# Binding the Enterococcus phage head-tail adaptor

The surface covered by the binder ran from a short helix, across a set of strands bearing acidic and hydrophobic side chains, to a loop presenting methionine, leucine and histidine. It belonged to the phage head-tail adaptor from Enterococcus, and the binder was a helical miniprotein of 92 residues. Nothing was measured: all structures and effects on binding were computed.

Target sequence: MLPFEILREEDTGEVDERNNPIMEWTVIHTLEGLMDMITGSDEQTYQNSLIATSQQVLISEDTSFEVLTTDRIKNPRTGIEFEITYVDDVMELKHHIEIYCKRWT

Starting binder sequence: SRTYAEVFRLAPEAAGGDPAIFSQLARAIMRNRDLQPAIRLQAVSIFVRHNAKDLDLVREARRVLEEVIRVAKSDRTRRKAMRLRAALEDVL

Each step altered the best design so far and was ranked against it. Substitutions were carried forward only where stated.

## The target's helix and strands

In step 1, the model suggested that p.Gln36Gly left affinity far lower than before. The binder's Gln36, in a loop, had rested against target Tyr46, and with glycine no reliable binding arrangement emerged. Losing the side chain and loosening the backbone may both have contributed.

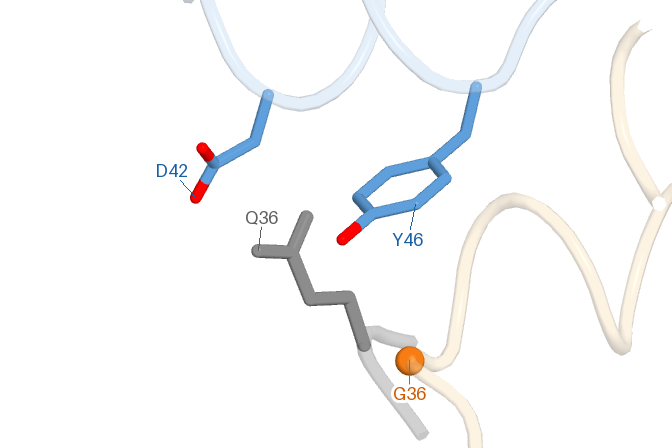
The p.Gln36Gly site beside target Asp42 and Tyr46, with the old side chain in gray, the new residue in orange and the target's residues in blue. The close-ups each come from a single predicted structure, whose polar contacts are dashed; the discussion ignores those that don't recur across predictions.

Step 2 looked at p.Arg83Val, and the predicted call was sharply reduced binding. From the binder's fifth helix, Arg83 had lain against target Ile59 and His96 and formed a salt bridge with target Glu98. The variant could not be placed with confidence. Valine lacks arginine's reach and charge and is less comfortable in a helix, any of which could have mattered.

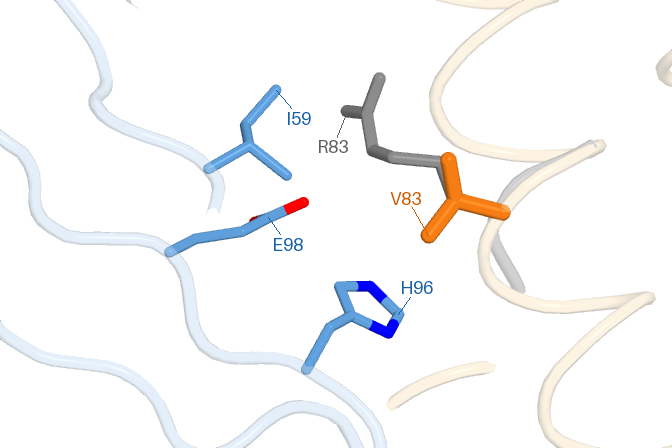
The p.Arg83Val variant laid onto the earlier design's pose, with target Ile59, His96 and Glu98.

## The target loop around Met91

For step 3, the word for p.Ala52Lys with p.Leu84Tyr was, by prediction, better. In a binder loop, Ala52 had only grazed target Leu93, whereas lysine lay against it and hydrogen-bonded to the backbone of target Glu92. In the fifth helix, Leu84 had touched target Met91, and the broader tyrosine also reached target Val90 and His96. Elsewhere, binder Ala38 and Thr77 gained contacts with the target's helix, while binder Asp90 drew back from target His95. This step alone could not divide the credit, and both substitutions were carried forward.

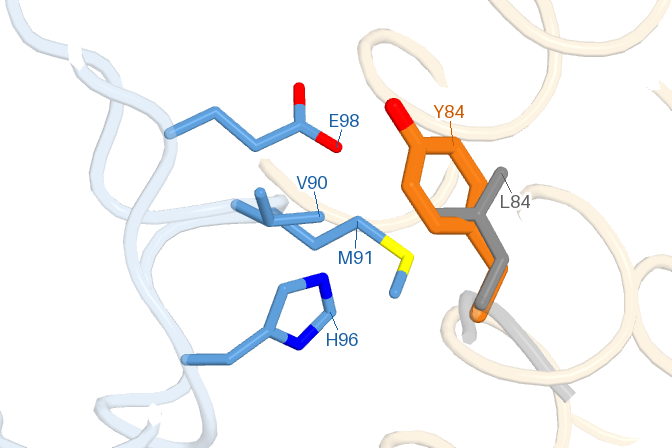
The p.Leu84Tyr substitution among target Val90, Met91, His96 and Glu98.

In step 4, the variant with p.Val48Leu and p.Asp90Tyr was predicted to perform far worse than the best design so far. Val48, in the binder's third helix, had sat against target Met91, while Asp90, in the fifth, had only brushed target His95. No dependable complex emerged. Crowding by either larger side chain was plausible, but their effects could not be separated.

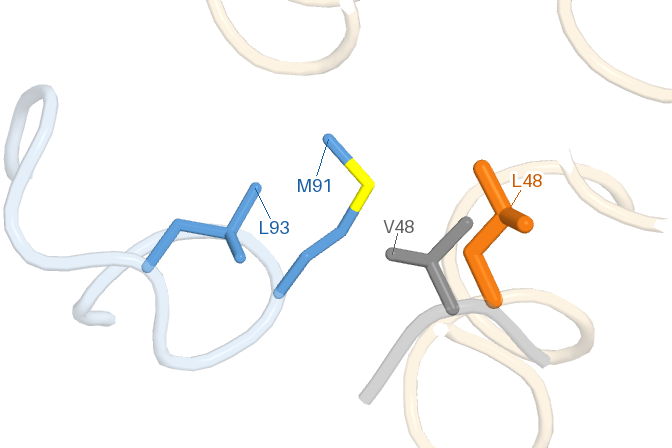
The p.Val48Leu substitution beside target Met91 and Leu93.

The model suggested that p.Lys52Tyr, step 5, lowered affinity. Tyrosine kept the binder loop in contact with target Leu93 but lost the hydrogen bond to the backbone of target Glu92. Renewed contact between binder Asp90 and target His95 did not compensate. A flexible side chain able to reach that backbone probably suited the position better than a ring.

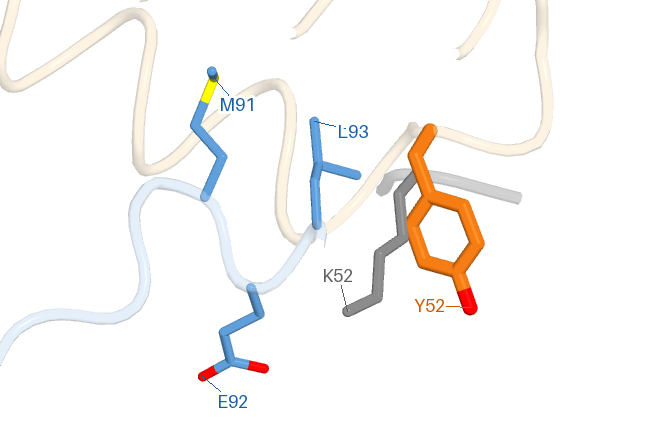
The p.Lys52Tyr substitution beside target Met91, Glu92 and Leu93.

Step 6 examined the reversion p.Tyr84Leu, and the predicted call was essentially unchanged binding. Leucine kept its contact with target Met91 and gave up target Val90 and His96. Since this variant differed from the start only by binder Lys52, the lysine appeared to account for most of the gain in step 3. Tyr84 stayed in the design.

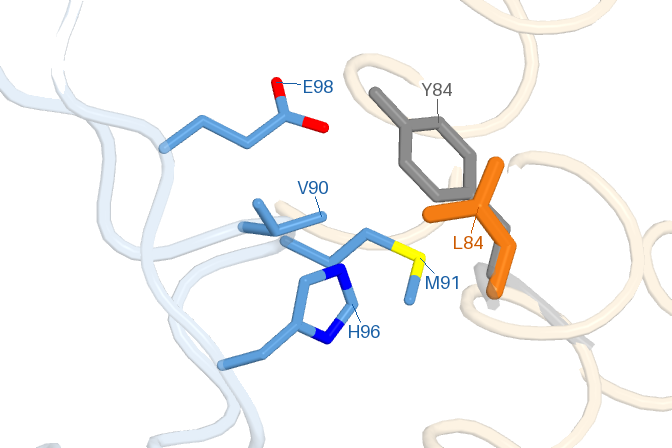
The p.Tyr84Leu substitution among target Val90, Met91, His96 and Glu98.

Summed up in a word, the prediction for p.Leu88Phe in step 7 was worse. Both side chains met target Met91 from the binder's fifth helix. Binder Lys52 and Asp90 gained hydrogen bonds to the target loop, but binder Ala38 and Thr77 lost contacts with the target's helix. The larger ring may have tilted the binder toward one end of the site at the other's expense.

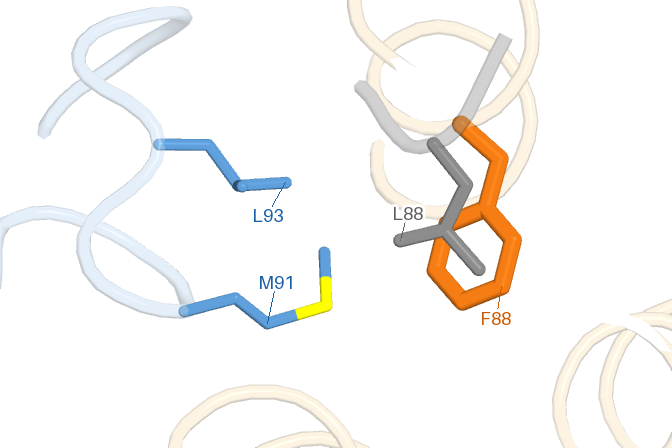
The p.Leu88Phe substitution beside target Met91 and Leu93.

In step 8, the variant with p.Leu88Arg and p.Val91Trp performed far worse in the model. Binder Leu88 and Val91 had covered target Met91 and Leu93, respectively, and the variant found no convincing way to sit on the target. A charge against a greasy patch, a very large ring, or both could have been responsible.

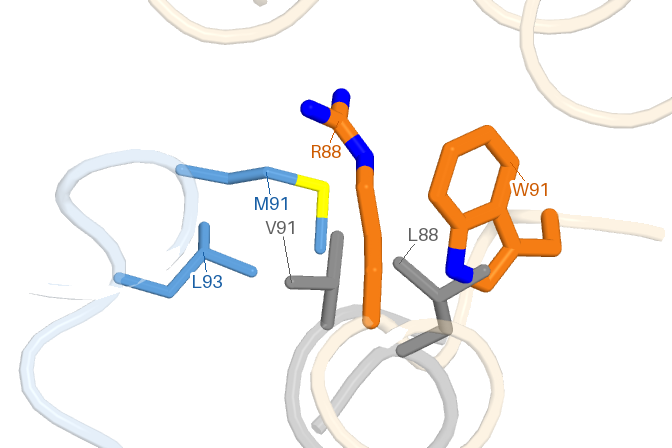
The p.Leu88Arg and p.Val91Trp substitutions beside target Met91 and Leu93.

For step 9, the model suggested that p.Leu88Tyr left affinity far lower. Where leucine had fitted against target Met91, tyrosine left the binder's whole placement uncertain. Taken with step 7, this implied that aromatic bulk was unwelcome here, and more so with a polar hydroxyl attached.

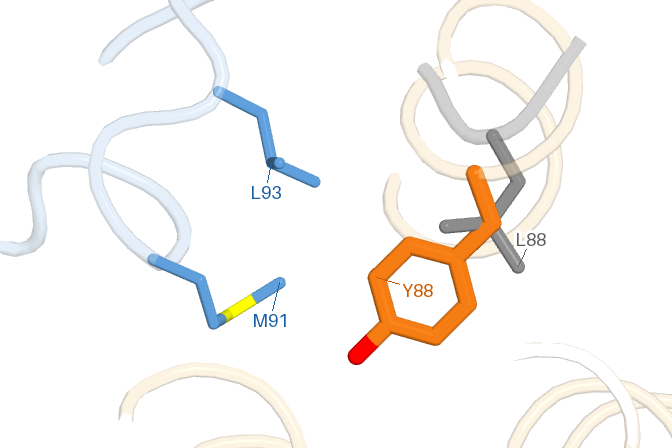
The p.Leu88Tyr substitution beside target Met91 and Leu93.

Step 10 turned to p.Ala87Phe, with a predicted call of greatly reduced binding. Ala87, in the binder's fifth helix, had nestled against target His95, and no trustworthy arrangement was found with phenylalanine. Alanine lets a helix approach its partner closely, so the ring probably had no room.

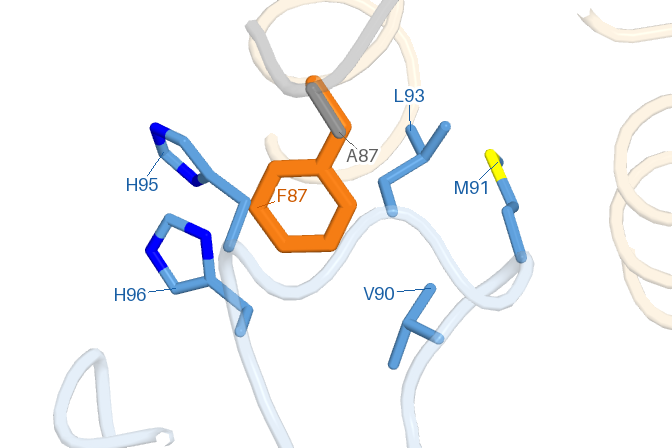
The p.Ala87Phe substitution near target Met91, Leu93, His95 and His96.

In step 11, p.Ile39Met with p.Ala87Glu could be summed up as far worse in the prediction. Ile39, in the binder's third helix, had made only glancing contact with target Tyr46, while binder Ala87 had touched target His95. The variant had no well-defined position. A larger, charged residue at 87 fitted the crowding explanation, although the methionine could not be cleared of blame.

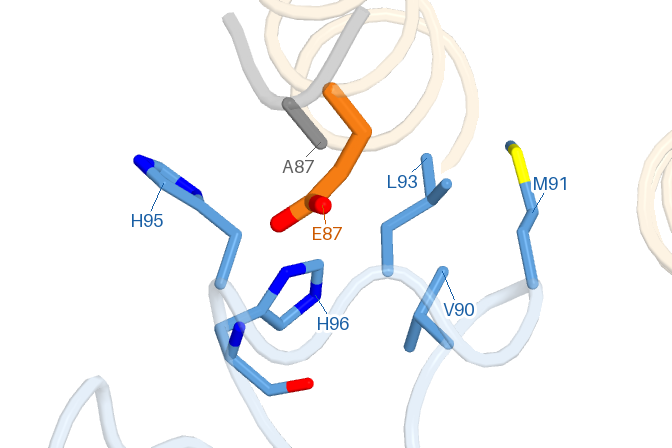
The p.Ala87Glu substitution near target Met91, Leu93, His95 and His96.

## The edge at target Tyr46

The p.Ala38Glu variant of step 12 was predicted to perform on par with the best design so far. Ala38, in the binder's third helix, had touched target Asp42 and Tyr46. Glutamate left Asp42 but stayed against Tyr46 and hydrogen-bonded to it. Meanwhile, binder Arg76 lost its salt bridge to target Glu43, and binder Thr77 its hydrogen bond to target Asp42. Gains and losses seemed to cancel, and alanine stayed.

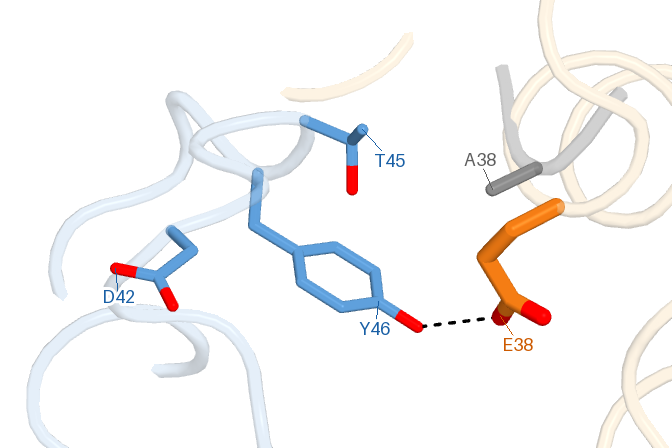
The p.Ala38Glu substitution beside target Asp42, Thr45 and Tyr46.

In step 13, the model suggested that p.Gln42Met left affinity about where it was. Both side chains leaned on target Tyr46 from the third helix, although binder Ala38 lost its own contact with that ring. The similar lengths of glutamine and methionine may have mattered more than their polarity. Glutamine was retained.

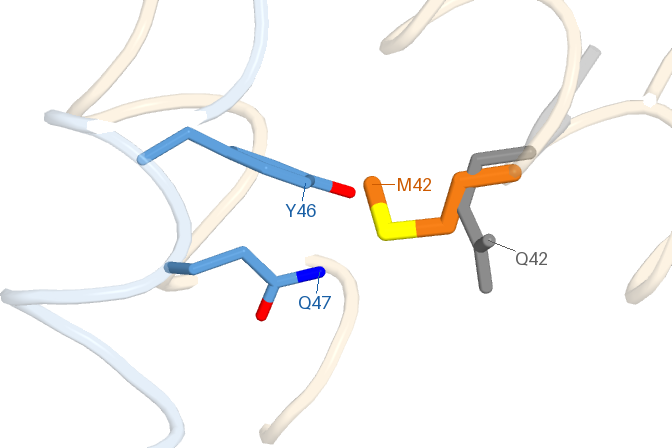
The p.Gln42Met substitution beside target Tyr46 and Gln47.

## The target loop from Val90 to His96

Step 14 paired p.Tyr84His with p.Leu88Phe, and the predicted call was much weaker binding. Binder His84 kept target Val90 and Met91 but lost His96, while binder Phe88 touched target Leu93 as well as Met91. Binder Lys52 gained a salt bridge with target Glu92, yet binder Ala38 and Thr77 let go of target Asp42, as in step 7. Phenylalanine alone had cost less, so histidine probably added to the damage in this combination.

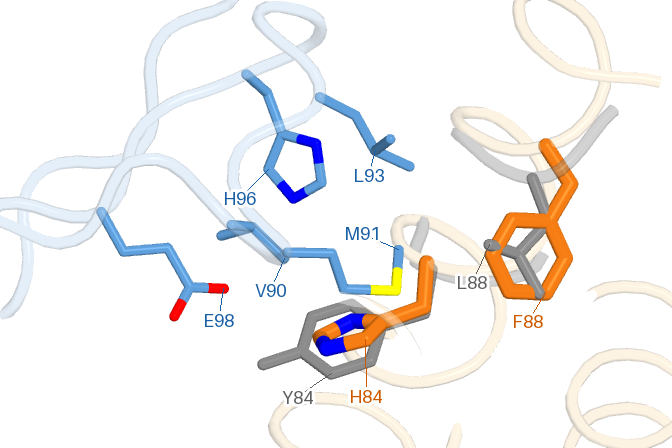
The p.Tyr84His and p.Leu88Phe substitutions among target Val90, Met91, Leu93, His96 and Glu98.

For p.Ala87Ser, step 15, the one-word prediction was worse. Serine preserved the contact with target His95 and added hydrogen bonds to it and to target His96, and binder Asp90 also bonded to His95. These contacts did not explain the decline. One possibility was that stripping water from a hydroxyl in a tight space cost more than the bonds repaid.

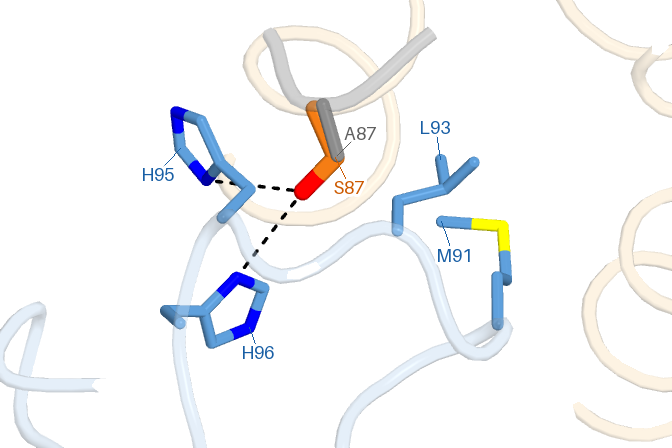
The p.Ala87Ser substitution near target Met91, Leu93, His95 and His96.

In step 16, the p.Arg49Val variant was predicted to perform better than the best design so far. Arg49, in the binder's third helix, had lain against target Met91 and Glu92 and formed a salt bridge with the latter. Valine touched both without the bridge. Binder Asp90 regained target His95, and binder Ala38 lost target Asp42. Exposed salt bridges often contribute little, and a compact hydrophobic group may have covered this spot with less loss of freedom. Val49 was carried forward.

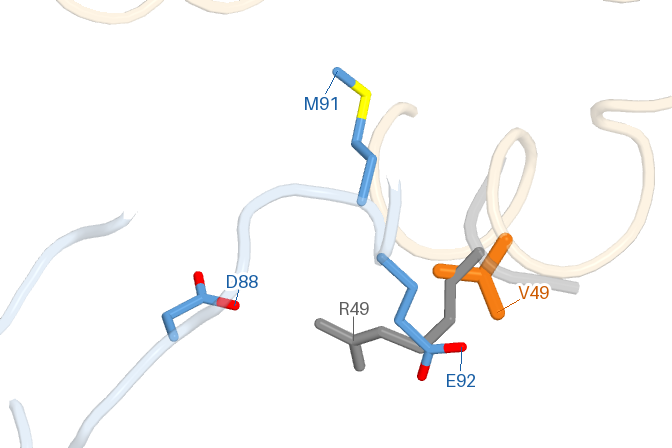
The p.Arg49Val substitution beside target Asp88, Met91 and Glu92.

## The strand surface around target Met37

The model suggested that p.Arg76Phe, step 17, raised affinity. In the best design so far, Arg76 of the binder's fifth helix had rested only on target Ile38. Phenylalanine spread across target Asp36, Met37, Ile38, Glu43 and Val57. Hydrogen bonds also appeared from binder Thr77 to target Glu43 and from binder Tyr84 to target Glu98, and binder Gln36 settled against target Tyr46. Despite its acidic border, this patch apparently preferred a broad nonpolar ring to a positive charge. Phe76 was carried forward.

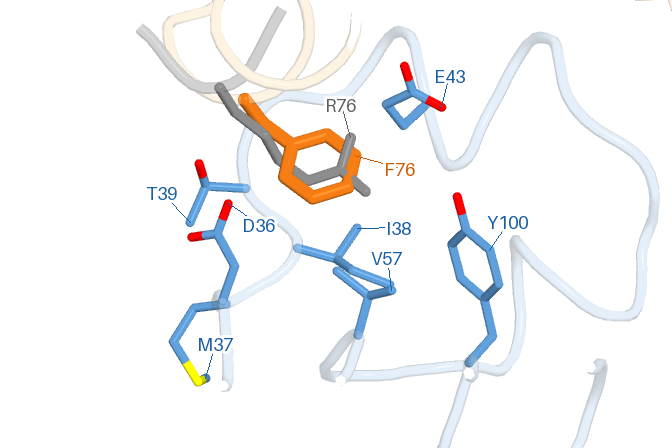
The p.Arg76Phe substitution among target Asp36, Met37, Ile38, Glu43 and Val57.

## The binder's amino-terminal flank

Step 18 looked at p.Leu10Glu, and the predicted call was no real change in binding. Neither side chain, in the binder's first helix, made lasting contact with the target. The binder shifted, its Gln36 and Ile39 leaving target Tyr46 and its Phe76 leaving target Glu43, at no evident cost. Leucine stayed.

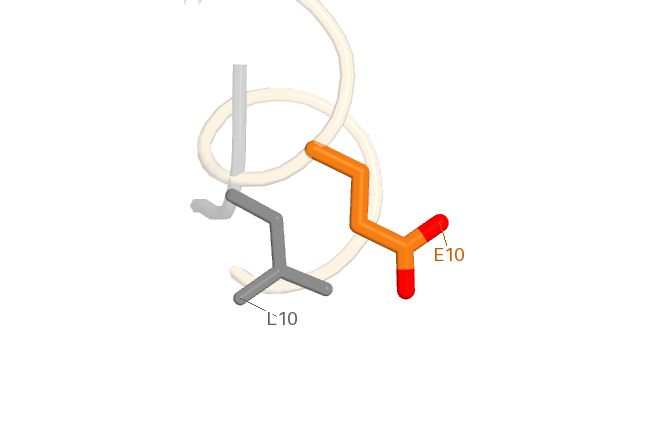
The p.Leu10Glu substitution, with no target residue near enough to draw.

In a word, p.Ser1Arg in step 19 was predicted to be neutral. At the binder's tip, neither serine nor arginine engaged the target consistently, so the added charge presumably had no partner. Serine was retained.

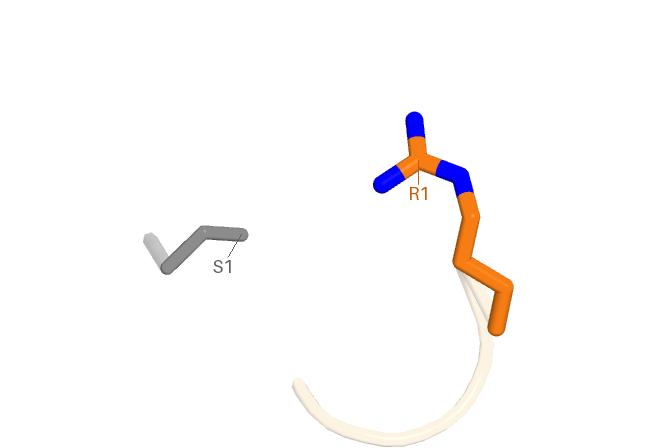
The p.Ser1Arg substitution, with the old binder laid onto the new pose and no target residue near enough to draw.

## The whole interface

The best design overall was that of step 17, which combined p.Arg49Val, p.Ala52Lys, p.Arg76Phe and p.Leu84Tyr. It ranked far above the start, and its interface was predicted with confidence.

Final binder sequence: SRTYAEVFRLAPEAAGGDPAIFSQLARAIMRNRDLQPAIRLQAVSIFVVHNKKDLDLVREARRVLEEVIRVAKSDFTRRKAMRYRAALEDVL

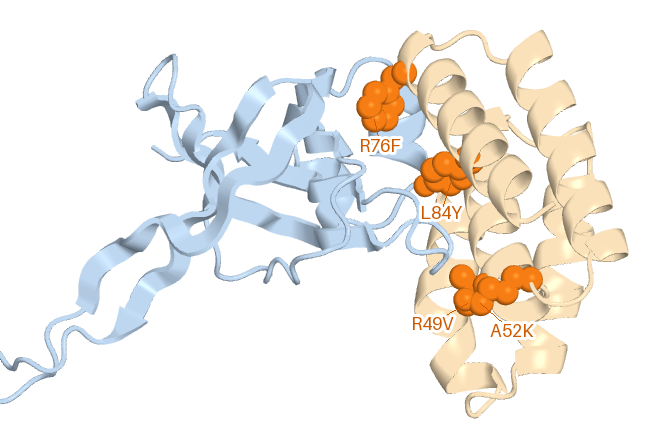
The whole final complex, with the target in pale blue, the binder in pale orange and the side chains that differ from the start as orange spheres.

Around target Met91 and Leu93, the predictions favored compact aliphatic side chains: binder Val48, Val49, Leu88 and Val91, although positions 48 and 91 were changed only alongside others. They also favored Lys52 reaching the backbone of target Glu92, and a small, nonpolar Ala87 against target His95. Binder position 84 accepted tyrosine or leucine.

Over the strands, they favored an aromatic ring at binder position 76 and a long, positive Arg83 paired with target Glu98. Near target Tyr46, binder Gln36 was much preferred to glycine, while binder positions 38 and 42 tolerated the alternatives tried.

The changes to avoid were rings at binder positions 52, 87 and 88, even a small polar group at 87, and shortened side chains at 36 and 83. Extra hydrogen bonds or salt bridges did not reliably improve predicted binding, and a side chain's fit to its patch seemed to count for more.